# Fitting a minibinder to the helices of a 2'-5' RNA ligase family protein

Near the end of a helix in a 2'-5' RNA ligase family protein from Microbacteriaceae sits an aspartate, right beside a glycine. One offers a negative charge, the other a stretch of bare backbone. This protein is our target, and the binder is a 63-residue minibinder that approaches it with two helices and an N-terminal loop.

Target sequence: MKHMVIVAPLEPLTVGESFVVPKFPLHMTLLPPFRVECDWLELSAVVEAIADGTGCLVVDVVGQEGFGPGGGIMVSLVRATDSLLNVHLGLTEALRPLGWTAQEADYNGSGFRPHITGNNEEQVLRGQHFILGEMAIVEMLDLPTVRATYQLSGEGGPTE

Starting binder: MARRRFFAGLTEKRYKTMLRLSARRMRRHLEEADSPAERERIIRVFARPFEILLDMYLAHLES

Predicted structure:
Amino acid sequence: MKHMVIVAPLEPLTVGESFVVPKFPLHMTLLPPFRVECDWLELSAVVEAIADGTGCLVVDVVGQEGFGPGGGIMVSLVRATDSLLNVHLGLTEALRPLGWTAQEADYNGSGFRPHITGNNEEQVLRGQHFILGEMAIVEMLDLPTVRATYQLSGEGGPTE
Amino acid sequence: MARRRFFAGLTEKRYKTMLRLSARRMRRHLEEADSPAERERIIRVFARPFEILLDMYLAHLES
């Protein structure tokens, strides 16, 4: 199994859909690129269980910054609420027994910085608000490909 | 940054909800299965989220 990411897209994704990288739809990364040592069905079932306990995610855009080598990937920073940090930590805790390894350890756990990655057609700006109701697993192939989508209508959402 | 556990807050309610939905999903798959081999696979696959959710809940109780 190649590197995967788990994202909350701004618009619904379709399983099996692939993107050229500059047209990757707008999304907030929930779990940065990772690998697991389990089969796909185990990964999918565990991520689905986490989604069942996760409500819609409230996103407040608070700034912009350059990420990646040389700062060449412009992202929109999102206010790091308890709800966003909790879903990220829930994913890392649930996937650890499946042999989860992060591609970049510094961006996980205490180093997790919620953000929206723009594409060559769209970006989001400071002051914008979104409520995201979907989580997706994307396999990072030469053409990133959507492997699964999950609804975030669980009872563990931001009402707390 | 605080090390927040996924089950913070109304943790017992979330755990019960996640278990109930996972069990309903497993039941639905088992009802649709056409062979003993498929049923065994479904049980094996769904055993993982039950085990993981339980371990996360138990770890929460210890904190």

All structures and outcomes here are computed predictions, untested by experiment.

In the starting model, the binder's first helix runs past that aspartate, the target's D52, and its neighbours E48 and G53. The second helix covers a hydrophobic patch that includes the target's V46, I50, A94 and L98. Each candidate makes one or two script-chosen swaps in the best design so far, which we call the incumbent.

## The two helices and the groove around I50

Introducing M56K is predicted to lower binding to the target. The binder's M56, on the second helix, rests against the target's I50, E93 and A94, and with lysine there the binder has no reliably modelled position. The likely trouble is a charged tip in a largely hydrophobic spot, even with a glutamate nearby. The starting design stays.

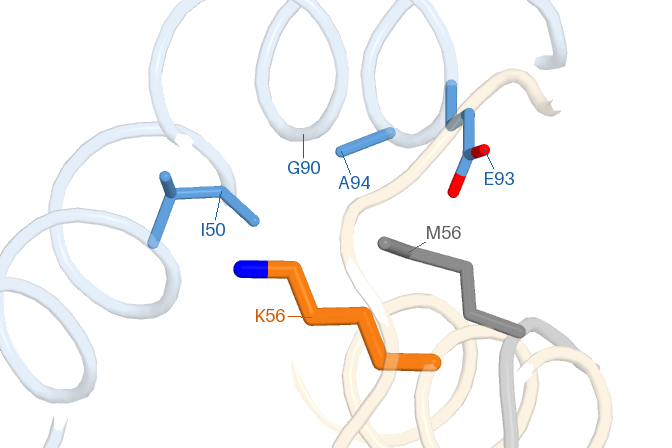
M56K, with the variant laid onto the earlier pose, showing the old side chain in gray, the new one in orange and the target's I50, G90, E93 and A94 in blue. The close-ups each come from a single predicted structure, whose polar contacts are dashed; some don't hold up in repeat predictions, and the text doesn't count them.

Relative to the incumbent, R48H weakens the predicted association. On the second helix, the binder's R48 lies along the target's E42, forms a salt bridge with it and hydrogen bonds to the backbone of the target's P97. Histidine is shorter and mostly neutral, so it probably cannot do both jobs, though the variant's placement is too uncertain to show this. The swap is dropped.

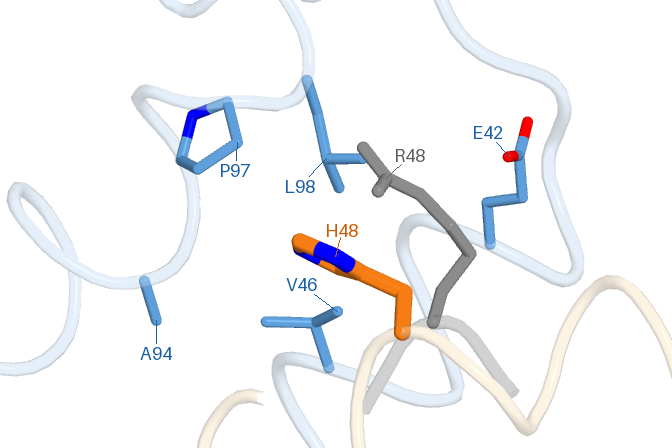
R48H beside the target's E42, V46, A94, P97 and L98.

R14K is expected to leave the strength of the complex about unchanged. The binder's R14, on the first helix, hydrogen bonds to the backbone of the target's G53 and touches its G156. Lysine keeps only the G156 contact, which suggests that a long, positive side chain can manage here without that hydrogen bond. With no clear gain, the incumbent keeps its arginine.

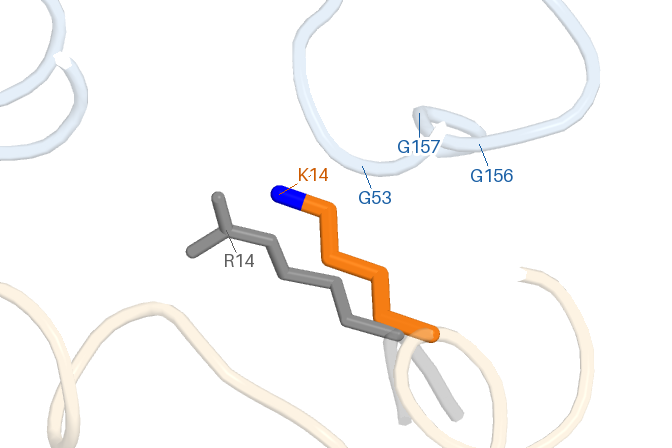
R14K with the target's G53, G156 and G157.

For the variant with M18F and R41H, the predicted affinity declines. The binder's M18 reaches from the first helix to the target's I50, D52 and G53, while its R41, on the second helix, only grazes the target's L41. No dependable arrangement emerges for the variant. A rigid ring may fit poorly where flexible methionine lies, but either swap could be responsible, and neither is kept.

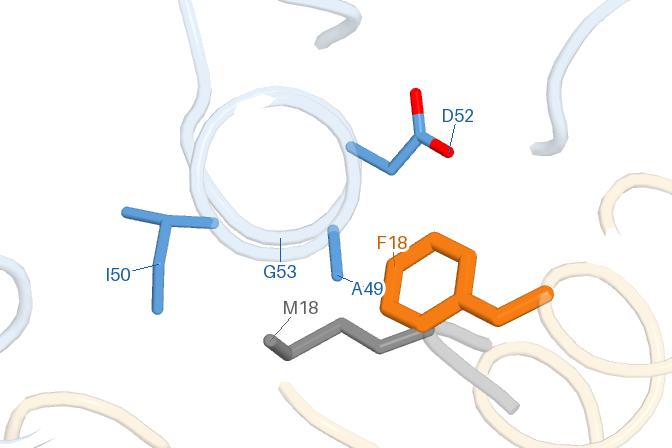
M18F among the target's A49, I50, D52 and G53.

Introducing G9S and L21R together is predicted to raise binding. On the first helix, the binder's L21 simply leans on the target's D52. Arginine preserves that contact and adds hydrogen bonds to the side chain and backbone of the target's S153. In the binder's loop, S9 brushes the target's N86, where glycine had no lasting contact. Arginine's fit to this polar, acidic edge is a plausible explanation, although the pairing prevents us from crediting it alone. Both swaps enter the incumbent.

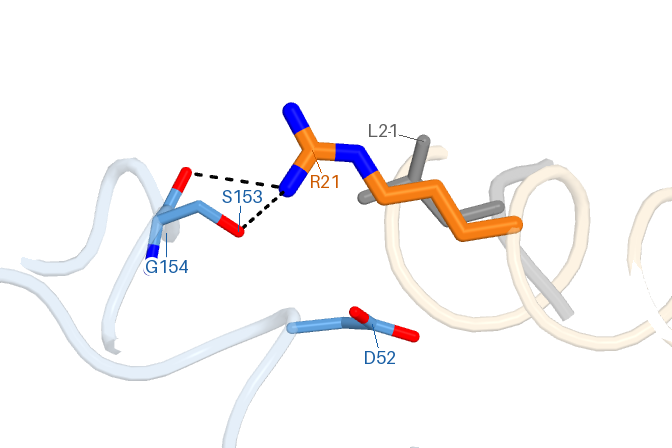
L21R next to the target's D52, S153 and G154.

Against this new incumbent, M56K weakens the modelled association. Methionine's packing against the target's I50 and A94 disappears, lysine finds no steady partner, and the binder shifts. New contacts form, including a salt bridge from the binder's R21 to the target's D52, but R21 loses the backbone of the target's S153, and the binder's K13 loses its salt bridge to the target's E155. Charge again seems a poor match for position 56, so methionine stays.

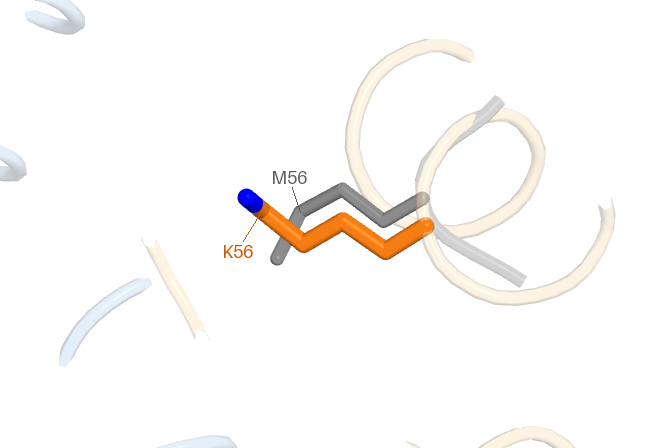
M56K, with the old binder laid onto the new pose and no target residue near enough to draw.

## The acidic rim and the binder's loops

Together, K13Y and R25A are expected to weaken the complex greatly. Both remove a positive charge from the first helix: K13 pairs with the target's E155, and R25 with its E48 and D52. The variant cannot be placed on the target with confidence. Losing charge along such an acidic rim is a likely cause, though the share of each swap is unknown. Both are discarded.

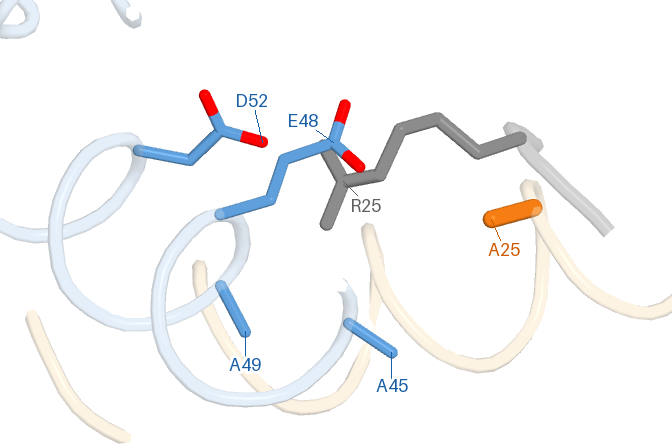
R25A opposite the target's A45, E48, A49 and D52.

For the R4W variant, the computed affinity declines. In the binder's N-terminal loop, R4 forms a salt bridge with the target's D82 and touches its L85. Tryptophan instead lies against the target's E93 and hydrogen bonds to it through the binder's backbone. Elsewhere, the binder's R41 gains a salt bridge and its K13 loses one. The new contacts apparently do not repay the old, and R4 remains.

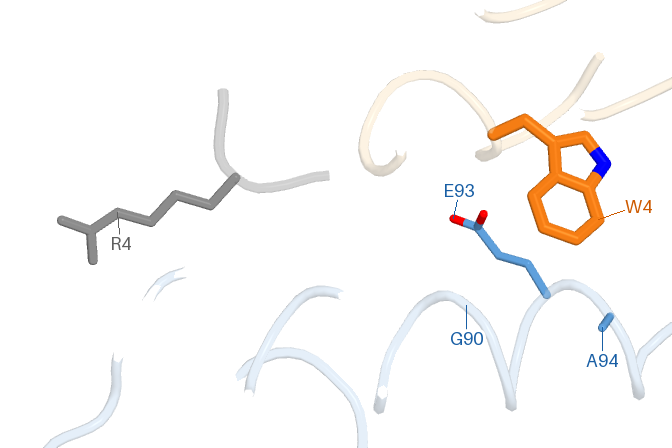
R4W near the target's G90, E93 and A94, with the old binder laid onto the new pose.

Introducing A8G is predicted to raise binding by a wide margin. Neither alanine nor glycine has a steady target contact at this loop position, and the contact gained is elsewhere, a hydrogen bond from the binder's R21 to the backbone of the target's D52. Glycine can adopt backbone angles that alanine disfavors, which might help the loop settle, but the contacts alone do not explain so large a gain. A8G is carried forward.

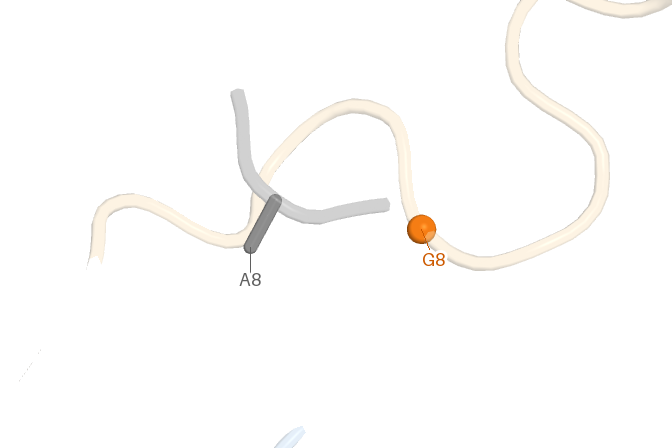
A8G, with the old binder laid onto the new pose and no target residue within drawing range.

Relative to the incumbent, A33L weakens the predicted association. Position 33 lies in the loop between the binder's helices, and neither side chain holds on to the target. The binder's R21 trades its hydrogen bonds to the backbone of the target's D52 and S153 for a salt bridge with D52. The effect is presumably indirect, by a route the contacts do not reveal. Alanine stays.

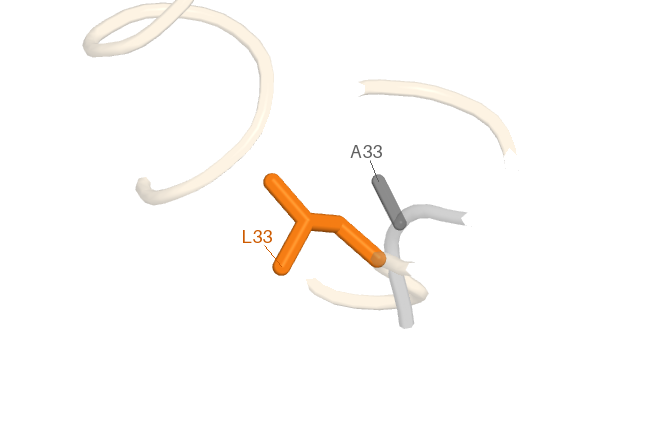
A33L, with no target residue close enough to appear.

## The hydrophobic patch and the approaches to D52

M56L is expected to weaken the complex sharply. In the incumbent, the binder's M56 nestles against the target's I50, G90 and A94, whereas leucine only skims the target's E93 and A94. The binder's R14 also stops packing against the target's G53. Taken with the lysine results, this suggests that being hydrophobic is only part of the requirement, and that methionine's slender, unbranched reach matters too. The swap is rejected.

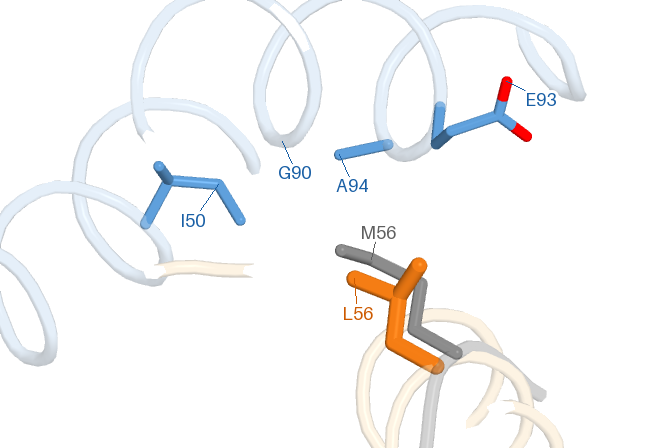
M56L facing the target's I50, G90, E93 and A94.

For the variant with K13R and R21M, the predicted affinity falls steeply. Arginine at 13 loses lysine's contact with the target's E155. Methionine at 21 still rests on the target's D52 but cannot donate arginine's hydrogen bonds to D52 and S153. The binder shifts, and its loop residues R5 and F6 lose contacts with the target's N86, I50 and G90. Those hydrogen bonds may help hold the binder in register, though K13R could contribute to the fall. Neither swap is kept.

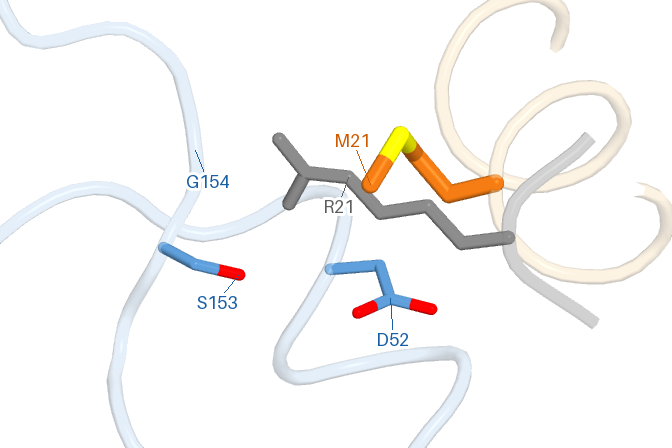
R21M alongside the target's D52, S153 and G154.

Introducing R4D and I52L is predicted to lower binding. By now the binder's R4 only grazes the target's E93, and aspartate makes no lasting contact. On the second helix, the binder's I52 spans the target's V46, A94, P97 and L98, while leucine touches the target's I50 and A94. The binder's F6 and M18 both lose that I50. Different branching may disturb the shared packing, or the added negative charge may be unwelcome near an acidic surface. The incumbent stands.

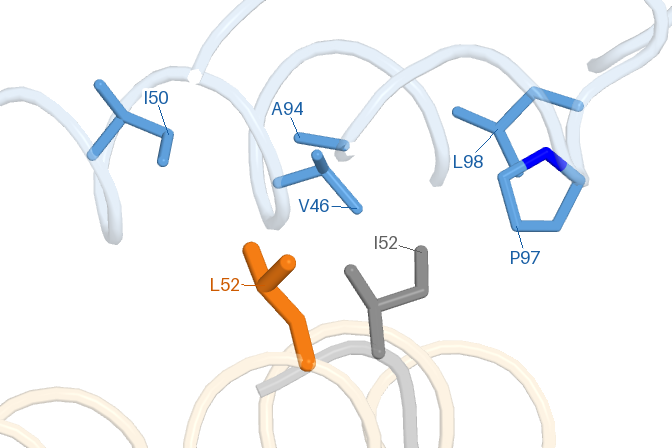
I52L amid the target's V46, I50, A94, P97 and L98.

Compared with the incumbent, R14Q greatly weakens the modelled association. The binder's R14 lies against the target's G53 and E155 and hydrogen bonds to the G53 backbone. Glutamine scarcely reaches E155, the binder moves, and its R5 and F6 lose their earlier contacts. Since lysine is tolerated here in the starting design, length and positive charge look more important than the particular hydrogen bond. R14 is retained.

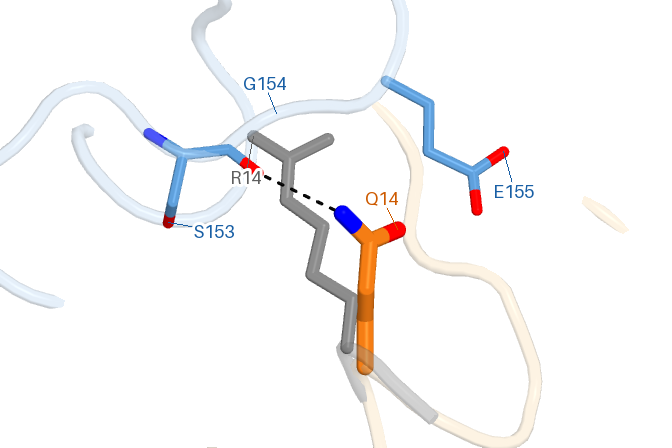
R14Q with the target's S153, G154 and E155, the old binder laid onto the new pose.

R5L is expected to make the complex much weaker. The binder's R5 hydrogen bonds to the target's N86 through its own backbone, while leucine makes only a glancing contact there. The binder's R14 also loses its packing against the target's G53. Leucine has the same backbone groups to offer, so the side chain may matter through how it positions the loop. The swap is set aside.

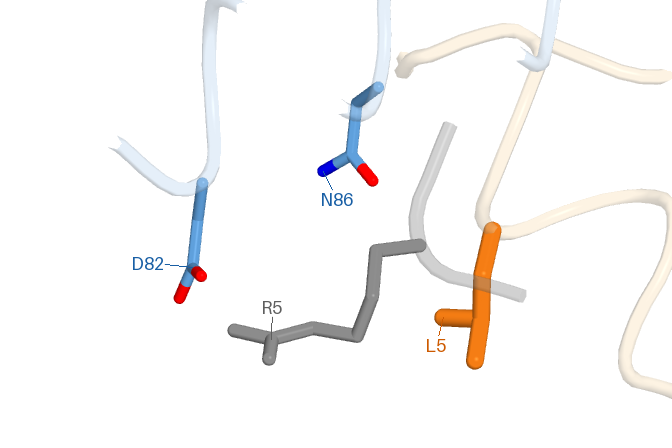
R5L near the target's D82 and N86.

## The second helix along the target's A45 and A49

For the P49V variant, the predicted affinity improves. The binder's P49 sits within the second helix, against the target's A45 and V46, and valine keeps only A45. The binder's I52 also loses V46, but its L53 now reaches the target's A49, and its R21 exchanges a hydrogen bond to the backbone of the target's D52 for a salt bridge. Proline lacks the amide hydrogen that a regular helix uses, so replacing it may let the helix lie more favorably. P49V joins the incumbent.

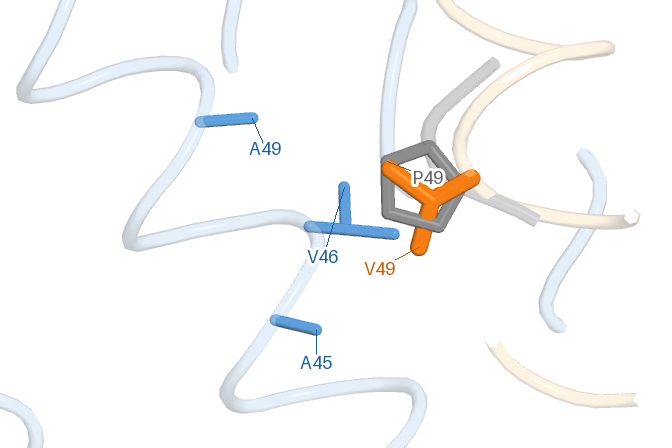
P49V against the target's A45, V46 and A49.

Introducing F46Y is predicted to leave binding essentially intact. Either ring rests on the target's A45, and tyrosine's hydroxyl picks up no hydrogen bond to the target. The binder's R14 loses its packing against the target's G53 at no evident cost. The shared aromatic ring seems to be what this position contributes, and the incumbent keeps phenylalanine.

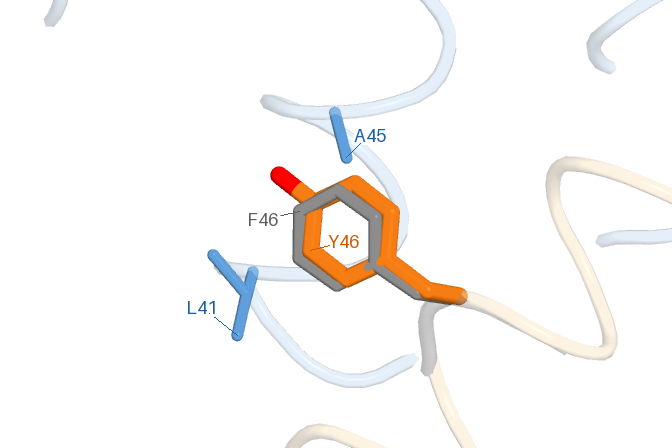
F46Y beside the target's L41 and A45.

Relative to the incumbent, V45Y weakens the computed association. The binder's V45 touches the target's L41 and E42. Tyrosine keeps both and adds packing and a hydrogen bond with the target's D39, but the binder's R41 loses its salt bridge to that same aspartate. The larger side chain may be displacing a better partner, so extra contacts need not mean a gain. Valine stays.

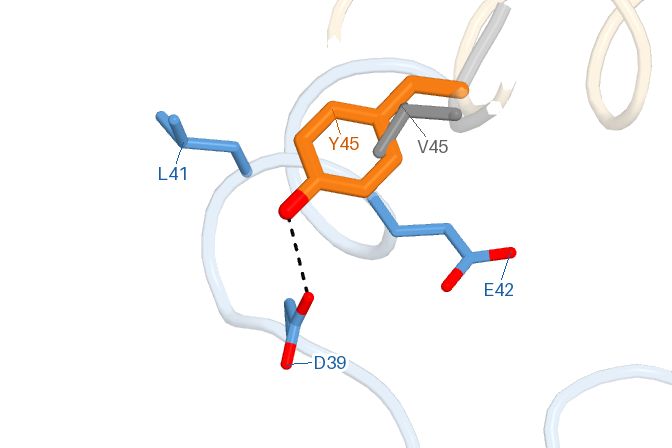
V45Y with the target's D39, L41 and E42.

Together, M18L and L53R are expected to weaken the complex severely. Leucine at 18 keeps the target's D52 but gives up its I50 and G53. Arginine at 53 still touches the target's A49 and adds a salt bridge to its D52. The binder shifts and its loop rearranges: R5 lets go of the target's N86, and F7 replaces F6 against the target's I50. Lost methionine reach, an intruding charge or both could be responsible, and the pair is dropped.

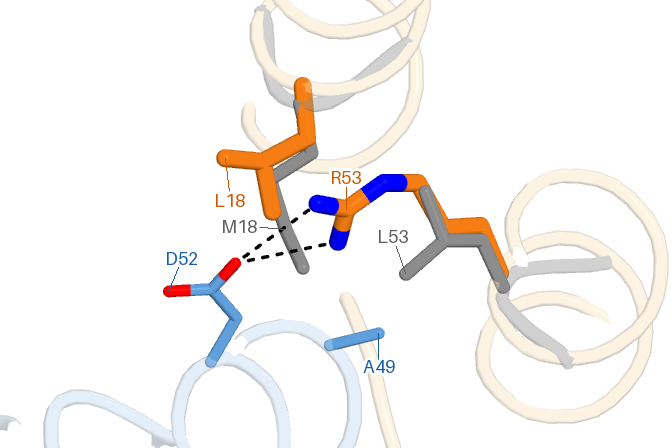
M18L and L53R by the target's A49 and D52, with the old binder laid onto the new pose.

## The whole interface

The best design overall carries A8G, G9S, L21R and P49V. It is predicted to bind far better than the starting design, and its interface is modelled with confidence.

Final binder: MARRRFFGSLTEKRYKTMLRRSARRMRRHLEEADSPAERERIIRVFARVFEILLDMYLAHLES

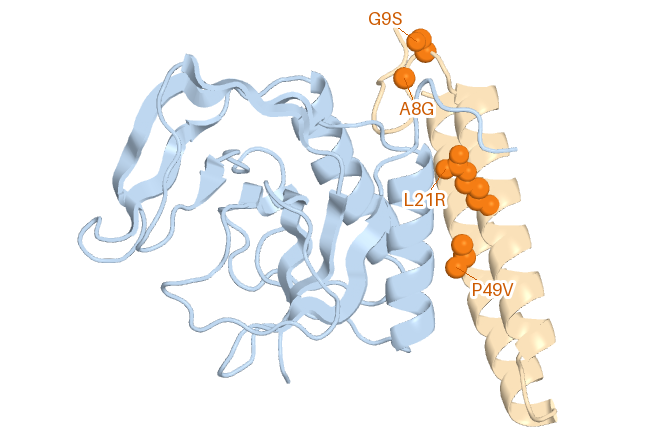
The final complex, with the target in pale blue, the binder in pale orange and the side chains that differ from the start as orange spheres.

The predictions favor a closely fitted hydrophobic centre. The binder's F6, M18 and M56 gather around the target's I50, and its I52 covers the target's A94, P97 and L98. The clearest preference is for methionine at 56, over both lysine and leucine. Support for the binder's M18 and I52 is less direct, since it comes from paired swaps.

Around that centre, the predictions favor long, positive side chains. The binder's R21 and R25 meet at the target's D52, its R48 pairs with the target's E42, and its R41 with the target's D39. Binder position 14 accepts arginine or lysine but fares poorly with glutamine.

Backbone shape appears to count as well. In the binder, the models prefer glycine at 8, arginine at 5, alanine at 33 and valine over proline at 49, along with a compact side chain at 45 and either phenylalanine or tyrosine at 46. They argue against putting charge into the hydrophobic centre, stripping it from the rim, or adding bulk that wins a new contact at the expense of an existing salt bridge.